Client: What surface of the target does this nanobody cover?

Consultant: A largely helical patch of a DUF115 domain-containing protein from a Euryarchaeota archaeon, where leucines and a tyrosine lie among charged residues. All structures and outcomes here are computed predictions about the interface, not measurements.

Client: Here is the target: MFERMMMNPPSEALQLQRDAITAFGWSIDDDRKAVESVKEILSDMLADSDLLWRYLANSLRAAKGITIVGADARGDYLSRLEHERFIVADGAFAAFTDLDPSFIKRVIAIVSDADGGEGMRQAMRHSHIVWILHPHGDNLKEVNDLAQRLKELERNVVLTHQLEEDIVGAINIGGLTDGDRAACLARCVLDASAIKLSGFSVGGIGRWSGKSDSELKLLKLDWMVRILDSLGLMISEPVS

And the starting nanobody: EVQLVESGGGLVQAGGSLRLSCVASGITFSKSFLAWYRQPPGNERDWVATILRGGPNDADSVKGRFTVSRDNAKNTLYLQMNSLEPEDTATYYCWDLDKEIWGQGTLVTVSS

How do they meet?

Consultant: Numbering each chain sequentially, without an antibody scheme, binder Phe33 in CDR1 rests on target Asp48, Leu51 and Leu52. In CDR2, binder Thr50 and Leu52 meet target Tyr55, and binder Arg53 pairs with target Asp48. Every swap is in the binder.

Client: Is binding gained or reduced with p.Phe33Tyr+p.Arg53Lys+p.Gly54Ala?

Consultant: Greatly reduced, in the prediction. The variant adds a hydroxyl beside the target's leucines and alters the salt bridge partner of target Asp48, but no reliable pose emerges to show which swap matters.

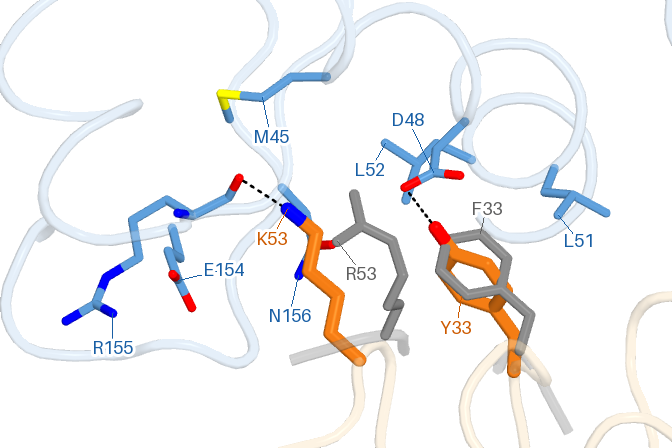
The swaps p.Phe33Tyr+p.Arg53Lys, old side chains gray and new orange, with target residues including Asp48, Leu51 and Leu52 in blue. The close-ups each come from a single predicted structure, whose polar contacts are dashed; a bond that most other predictions lack is treated as absent in the text.

Client: Characterise the binding outcome of p.Asp58Glu.

Consultant: Severely impaired predicted binding, with no dependable placement. This CDR2 aspartate has no stable target contact, so the contacts don't explain the cost of lengthening it.

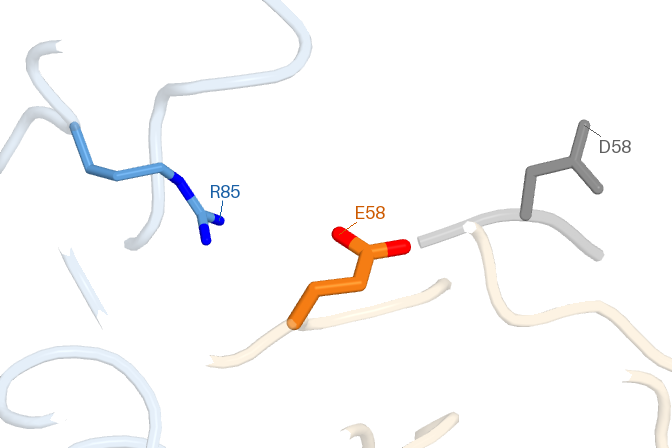
The p.Asp58Glu variant laid onto the earlier pose, with target Arg85.

Client: Would you expect p.Phe33Ile+p.Leu52Asn+p.Gly54Ala to help the binder engage?

Consultant: No, it should greatly hinder engagement, and the pose becomes uncertain. Making binder Leu52 polar may spoil its fit against target Tyr55 and Asn156, though that swap isn't isolated.

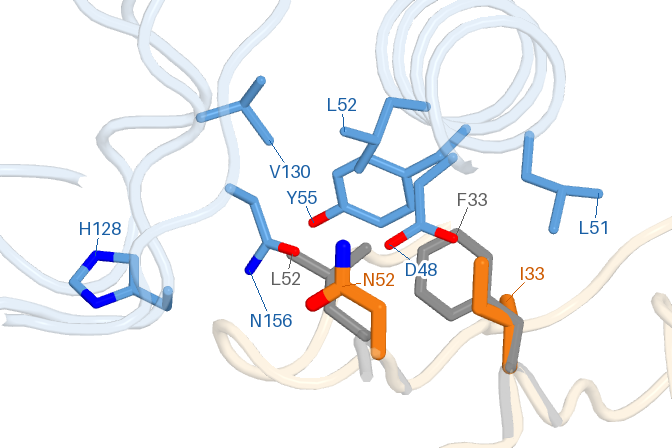
The swaps p.Phe33Ile+p.Leu52Asn laid onto the earlier pose, with target Leu51, Tyr55 and Asn156.

Client: True or false: compared with the best design so far, p.Asp98Arg changes binding very little.

Consultant: False; predicted binding improves. This CDR3 position still touches target Leu51 and now forms a salt bridge with target Asp48, suggesting that a positive charge suits that acidic neighbour. Elsewhere, binder Asp60 gains a backbone hydrogen bond to target Arg85, while binder Trp95 leaves target Phe2. The swap carries forward.

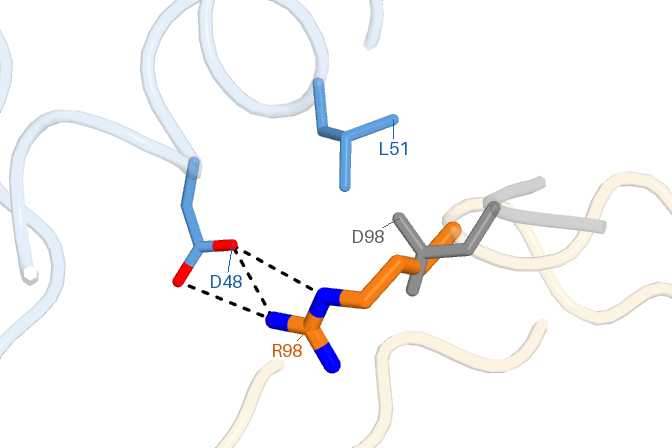
The swap p.Asp98Arg with target Asp48 and Leu51.

Client: Does p.Arg53Met+p.Asn57Gln+p.Arg98Asn improve complementarity?

Consultant: No, modelled binding worsens sharply, leaving no trustworthy pose. Both binder arginines that pair with target Asp48 are removed, a plausible cause.

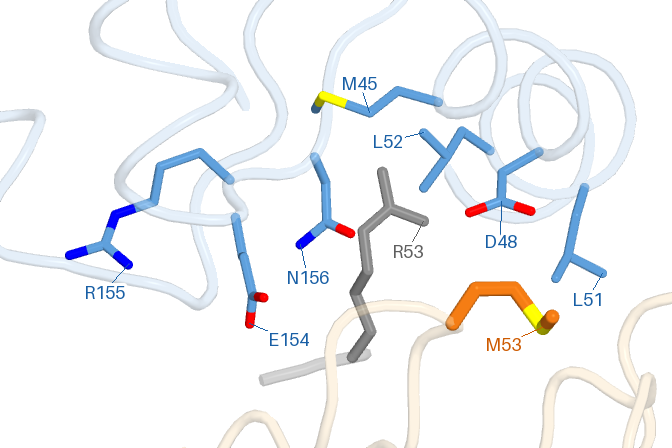
The swap p.Arg53Met with target Asp48, Glu154 and Arg155.

Client: Would p.Thr50Met+p.Leu52Asp+p.Leu97Ile count as affinity-maturing?

Consultant: No, it heavily erodes predicted affinity, and the binder can't be placed reliably. A carboxylate replacing leucine and a longer side chain replacing threonine could each disturb packing around target Tyr55.

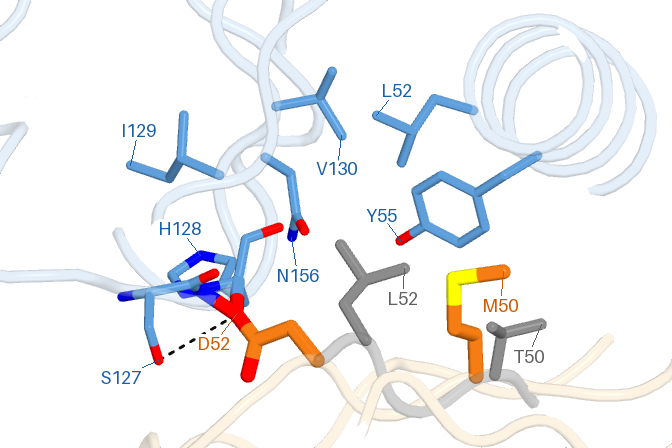
The swaps p.Thr50Met+p.Leu52Asp with target Leu52, Tyr55 and Asn156.

Client: Is binding gained or reduced with p.Phe33Arg+p.Leu52Trp+p.Arg53Lys?

Consultant: Predicted binding is much reduced. Without a credible pose, I can only suspect the charge introduced beside the target's leucines, or the bulky tryptophan near target Tyr55.

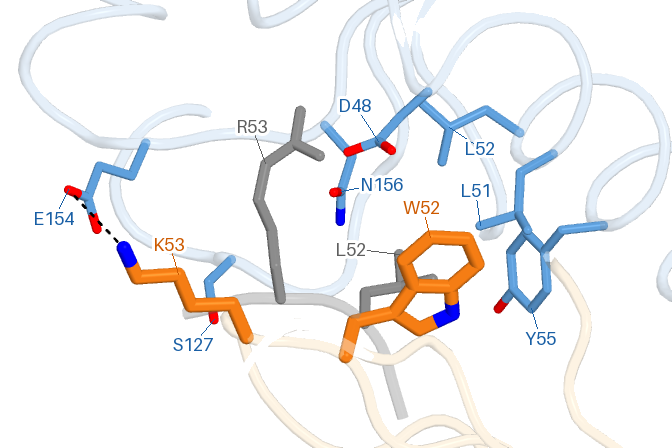
The swaps p.Leu52Trp+p.Arg53Lys with target Asp48, Tyr55 and Asn156.

Client: Characterise the outcome of p.Phe33Tyr+p.Leu52Phe+p.Arg98Thr.

Consultant: Strongly impaired binding is predicted, with the pose unresolved. Two packing residues grow while binder Arg98's salt bridge to target Asp48 is removed; any of these might contribute.

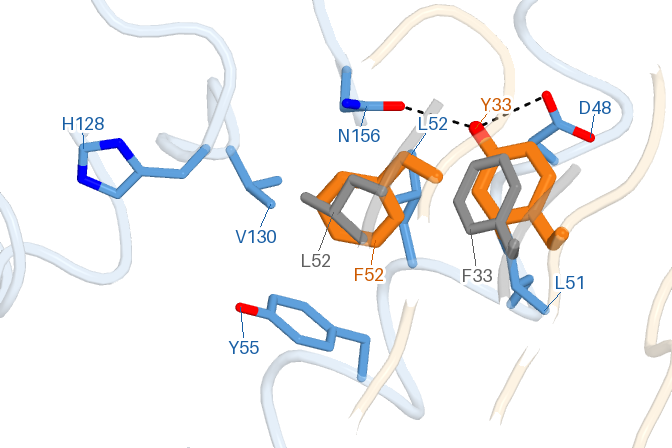
The swaps p.Phe33Tyr+p.Leu52Phe with target Leu51, Leu52 and Tyr55.

Client: Would you expect p.Gly54Ala alone to help?

Consultant: No, it should hinder engagement. The CDR2 glycine has no lasting contact, and alanine gains a backbone hydrogen bond to target Ser127. Despite further small gains, binder Trp47, Asp60 and Arg98 lose contacts with target Ser59, Arg85 and Leu51, respectively, which may tip the balance.

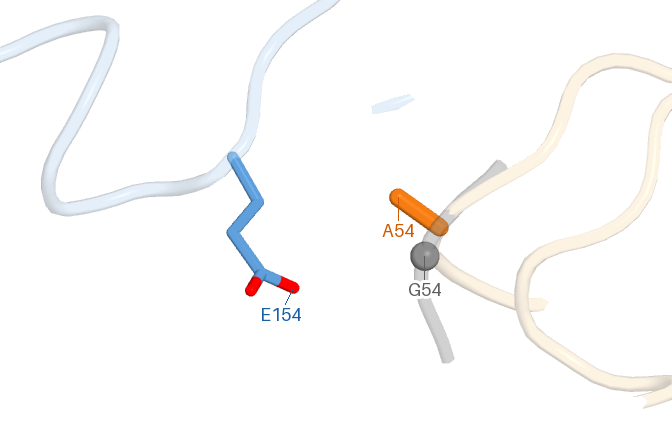
The swap p.Gly54Ala with target Glu154.

Client: True or false: p.Leu52Phe+p.Arg53Asn+p.Leu97Phe changes binding very little.

Consultant: False; computed binding deteriorates. The pose shifts, with binder Phe52 keeping leucine's partners and binder Phe97 in CDR3 settling against target Arg54. Binder position 53 trades its salt bridge to target Asp48 and hydrogen bond to target Arg155 for a hydrogen bond to target Asn156, possibly a poor exchange.

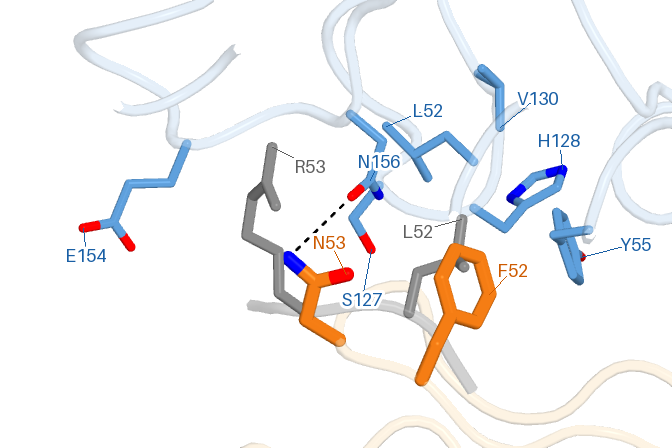
The swaps p.Leu52Phe+p.Arg53Asn with target Leu52, Tyr55 and Asn156.

Client: Does p.Asn57Val improve complementarity?

Consultant: No, predicted binding worsens. The CDR2 asparagine only grazes target Ser127 and His128, whereas valine lies against target Tyr55 and His128. That extra packing apparently fails to offset binder Trp47 leaving target Ser59 and binder Asp60 losing its bond to target Arg85.

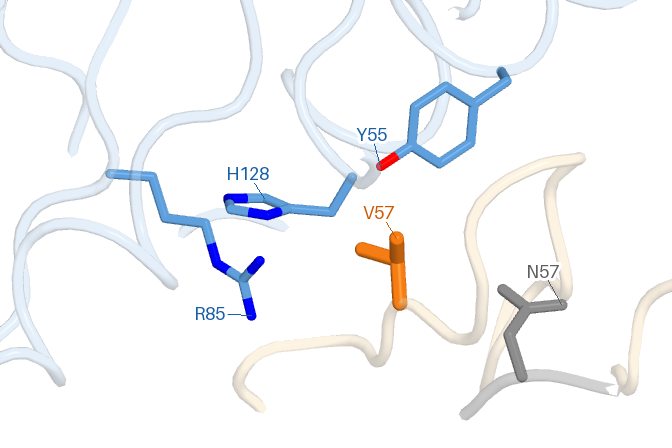
The swap p.Asn57Val, the old binder laid onto the new pose, with target Tyr55, Arg85 and His128.

Client: Would p.Phe33Ile+p.Gly54Ala+p.Pro56Ser be considered affinity-maturing?

Consultant: Yes, predicted affinity rises greatly. In a shifted pose, binder Ile33 keeps target Leu51 and Leu52 and exchanges target Asp48 for Tyr55. Binder Ala54 makes a backbone hydrogen bond to target Asn156, and binder Ser56 just brushes target His128. Binder Trp47, Asn57 and Asp58 now engage target Arg85, although binder Arg53 loses its salt bridge.

No single swap earns the credit. Alanine alone is predicted to hurt, and the earlier variant containing both isoleucine and alanine fares badly, so context seems to matter. All three carry forward.

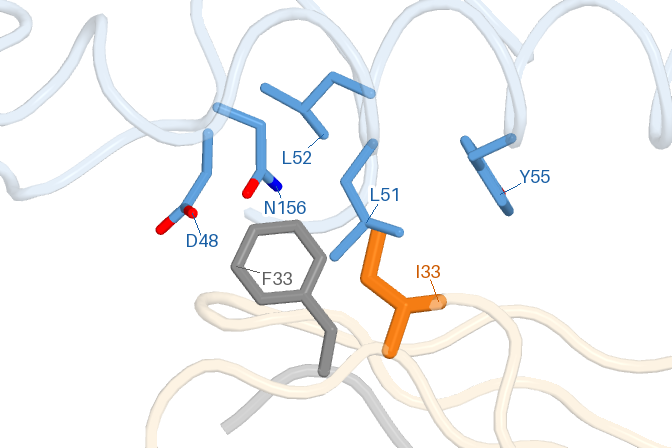
The swap p.Phe33Ile with target Leu51, Leu52 and Tyr55.

Client: Is binding gained or reduced with p.Leu52Ile?

Consultant: Reduced, as modelled. Isoleucine retains target Tyr55 and Asn156 and adds target His128, so the contacts don't explain it. Perhaps branching nearer the backbone fits less comfortably.

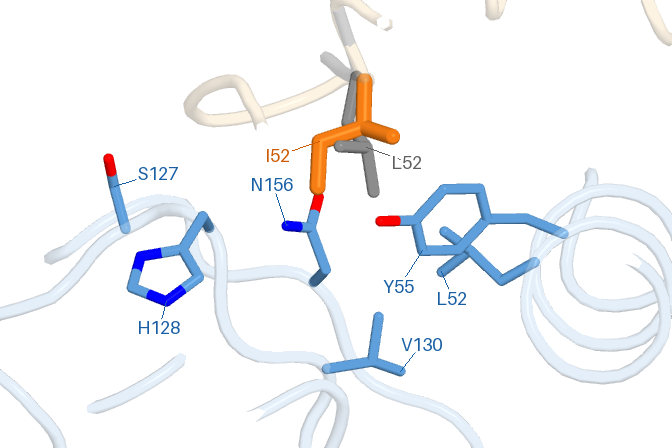
The swap p.Leu52Ile with target Tyr55, His128 and Asn156.

Client: Characterise the outcome of p.Leu97Met.

Consultant: Essentially unchanged predicted binding. Both hydrophobic residues cover target Leu51, Arg54 and Tyr55 and make a backbone hydrogen bond to that arginine, though binder Ile33 slips off target Tyr55. The best design so far keeps leucine.

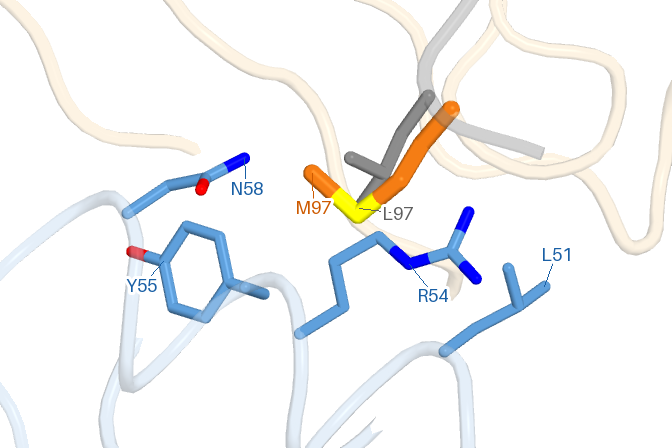
The swap p.Leu97Met with target Leu51, Arg54 and Tyr55.

Client: Would you expect p.Arg53Phe to help engagement?

Consultant: Yes, it should help. Having lost its salt bridge, binder Arg53 only skims target Met45 and Asn156. Phenylalanine lies against target Asp48, Leu51 and Leu52 and makes a backbone hydrogen bond to target Asn156, while binder Asn57 gains a hydrogen bond to target Tyr55. A ring probably suits these leucines better than an unpaired charge does. It carries forward.

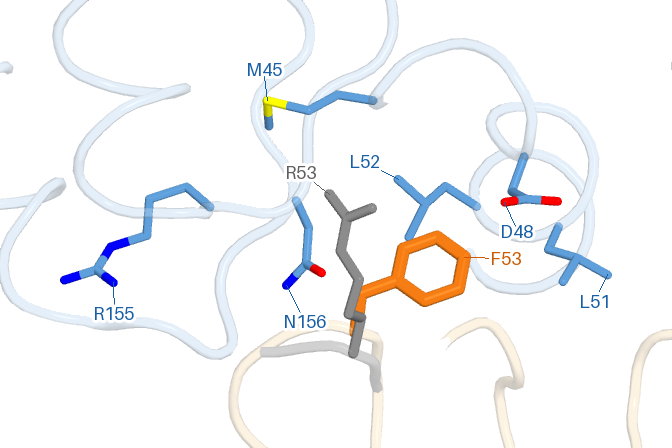
The swap p.Arg53Phe with target Asp48, Leu51, Leu52 and Asn156.

Client: True or false: against the best design so far, p.Arg98Tyr changes binding very little.

Consultant: False; predicted binding deteriorates. Tyrosine preserves the contact with target Leu51 and the backbone bond to target Arg54, but cannot form the salt bridge to target Asp48, the likely cost. Binder Phe53 also loses its bond to target Asn156.

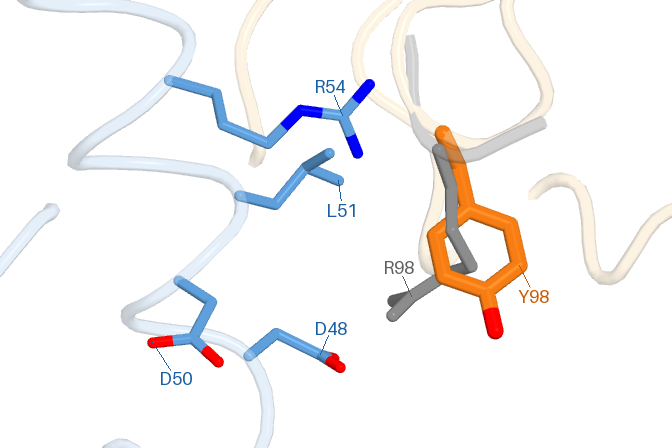
The swap p.Arg98Tyr with target Asp48, Leu51 and Arg54.

Client: Does p.Ile33Trp improve complementarity?

Consultant: No, modelled binding becomes far worse. Tryptophan still meets target Leu51 and Leu52, but the pose moves. Despite new contacts elsewhere, binder Phe53 leaves target Asp48 and Leu51, and binder Trp47 leaves target Arg85. The large ring probably crowds the patch.

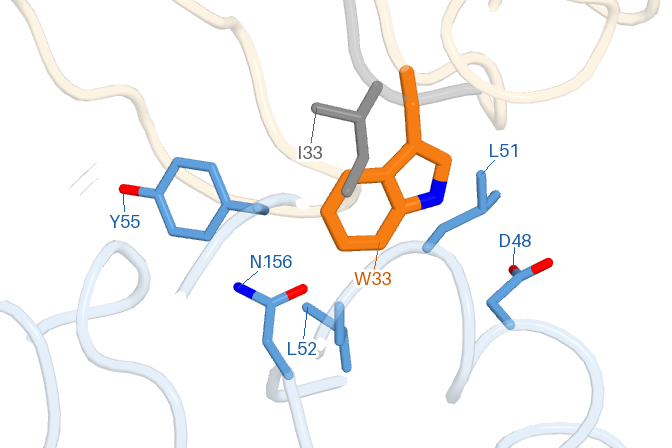
The swap p.Ile33Trp with target Asp48, Leu51 and Leu52.

Client: Which design is best overall?

Consultant: The one carrying p.Phe33Ile+p.Arg53Phe+p.Gly54Ala+p.Pro56Ser+p.Asp98Arg. Its interface is confidently modelled, and it is predicted to bind far better than the start.

Its sequence is: EVQLVESGGGLVQAGGSLRLSCVASGITFSKSILAWYRQPPGNERDWVATILFAGSNDADSVKGRFTVSRDNAKNTLYLQMNSLEPEDTATYYCWDLRKEIWGQGTLVTVSS

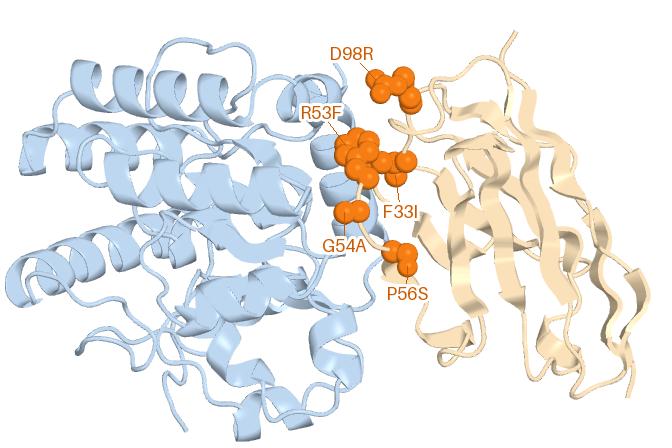
The whole final complex, target pale blue and binder pale orange, with side chains that differ from the start as orange spheres.

Client: So what does this target want from a binder?

Consultant: The predictions favor well-fitted hydrophobic cover over target Leu51, Leu52 and Tyr55. On the binder, that means Ile33, Leu52 beside Thr50, Phe53 in the final pose, and leucine or methionine at 97.

Around that core, they favor complementary charges: binder Arg98 with target Asp48, binder Glu100 with target Arg54, and binder Asp60 with target Arg85. Binder Trp47, Asn57 and Asp58 also hold that last arginine. Binder Ala54 bonds to target Asn156, but is favored only in combination with binder Ile33 and Ser56.

They disfavor tryptophan at binder position 33, losing the positive charge at 98, and replacing the leucine at 52, even with isoleucine. In the earlier designs, they also disfavor valine at binder position 57 and glutamate at 58, so neither an added contact nor a conservative swap should be assumed harmless.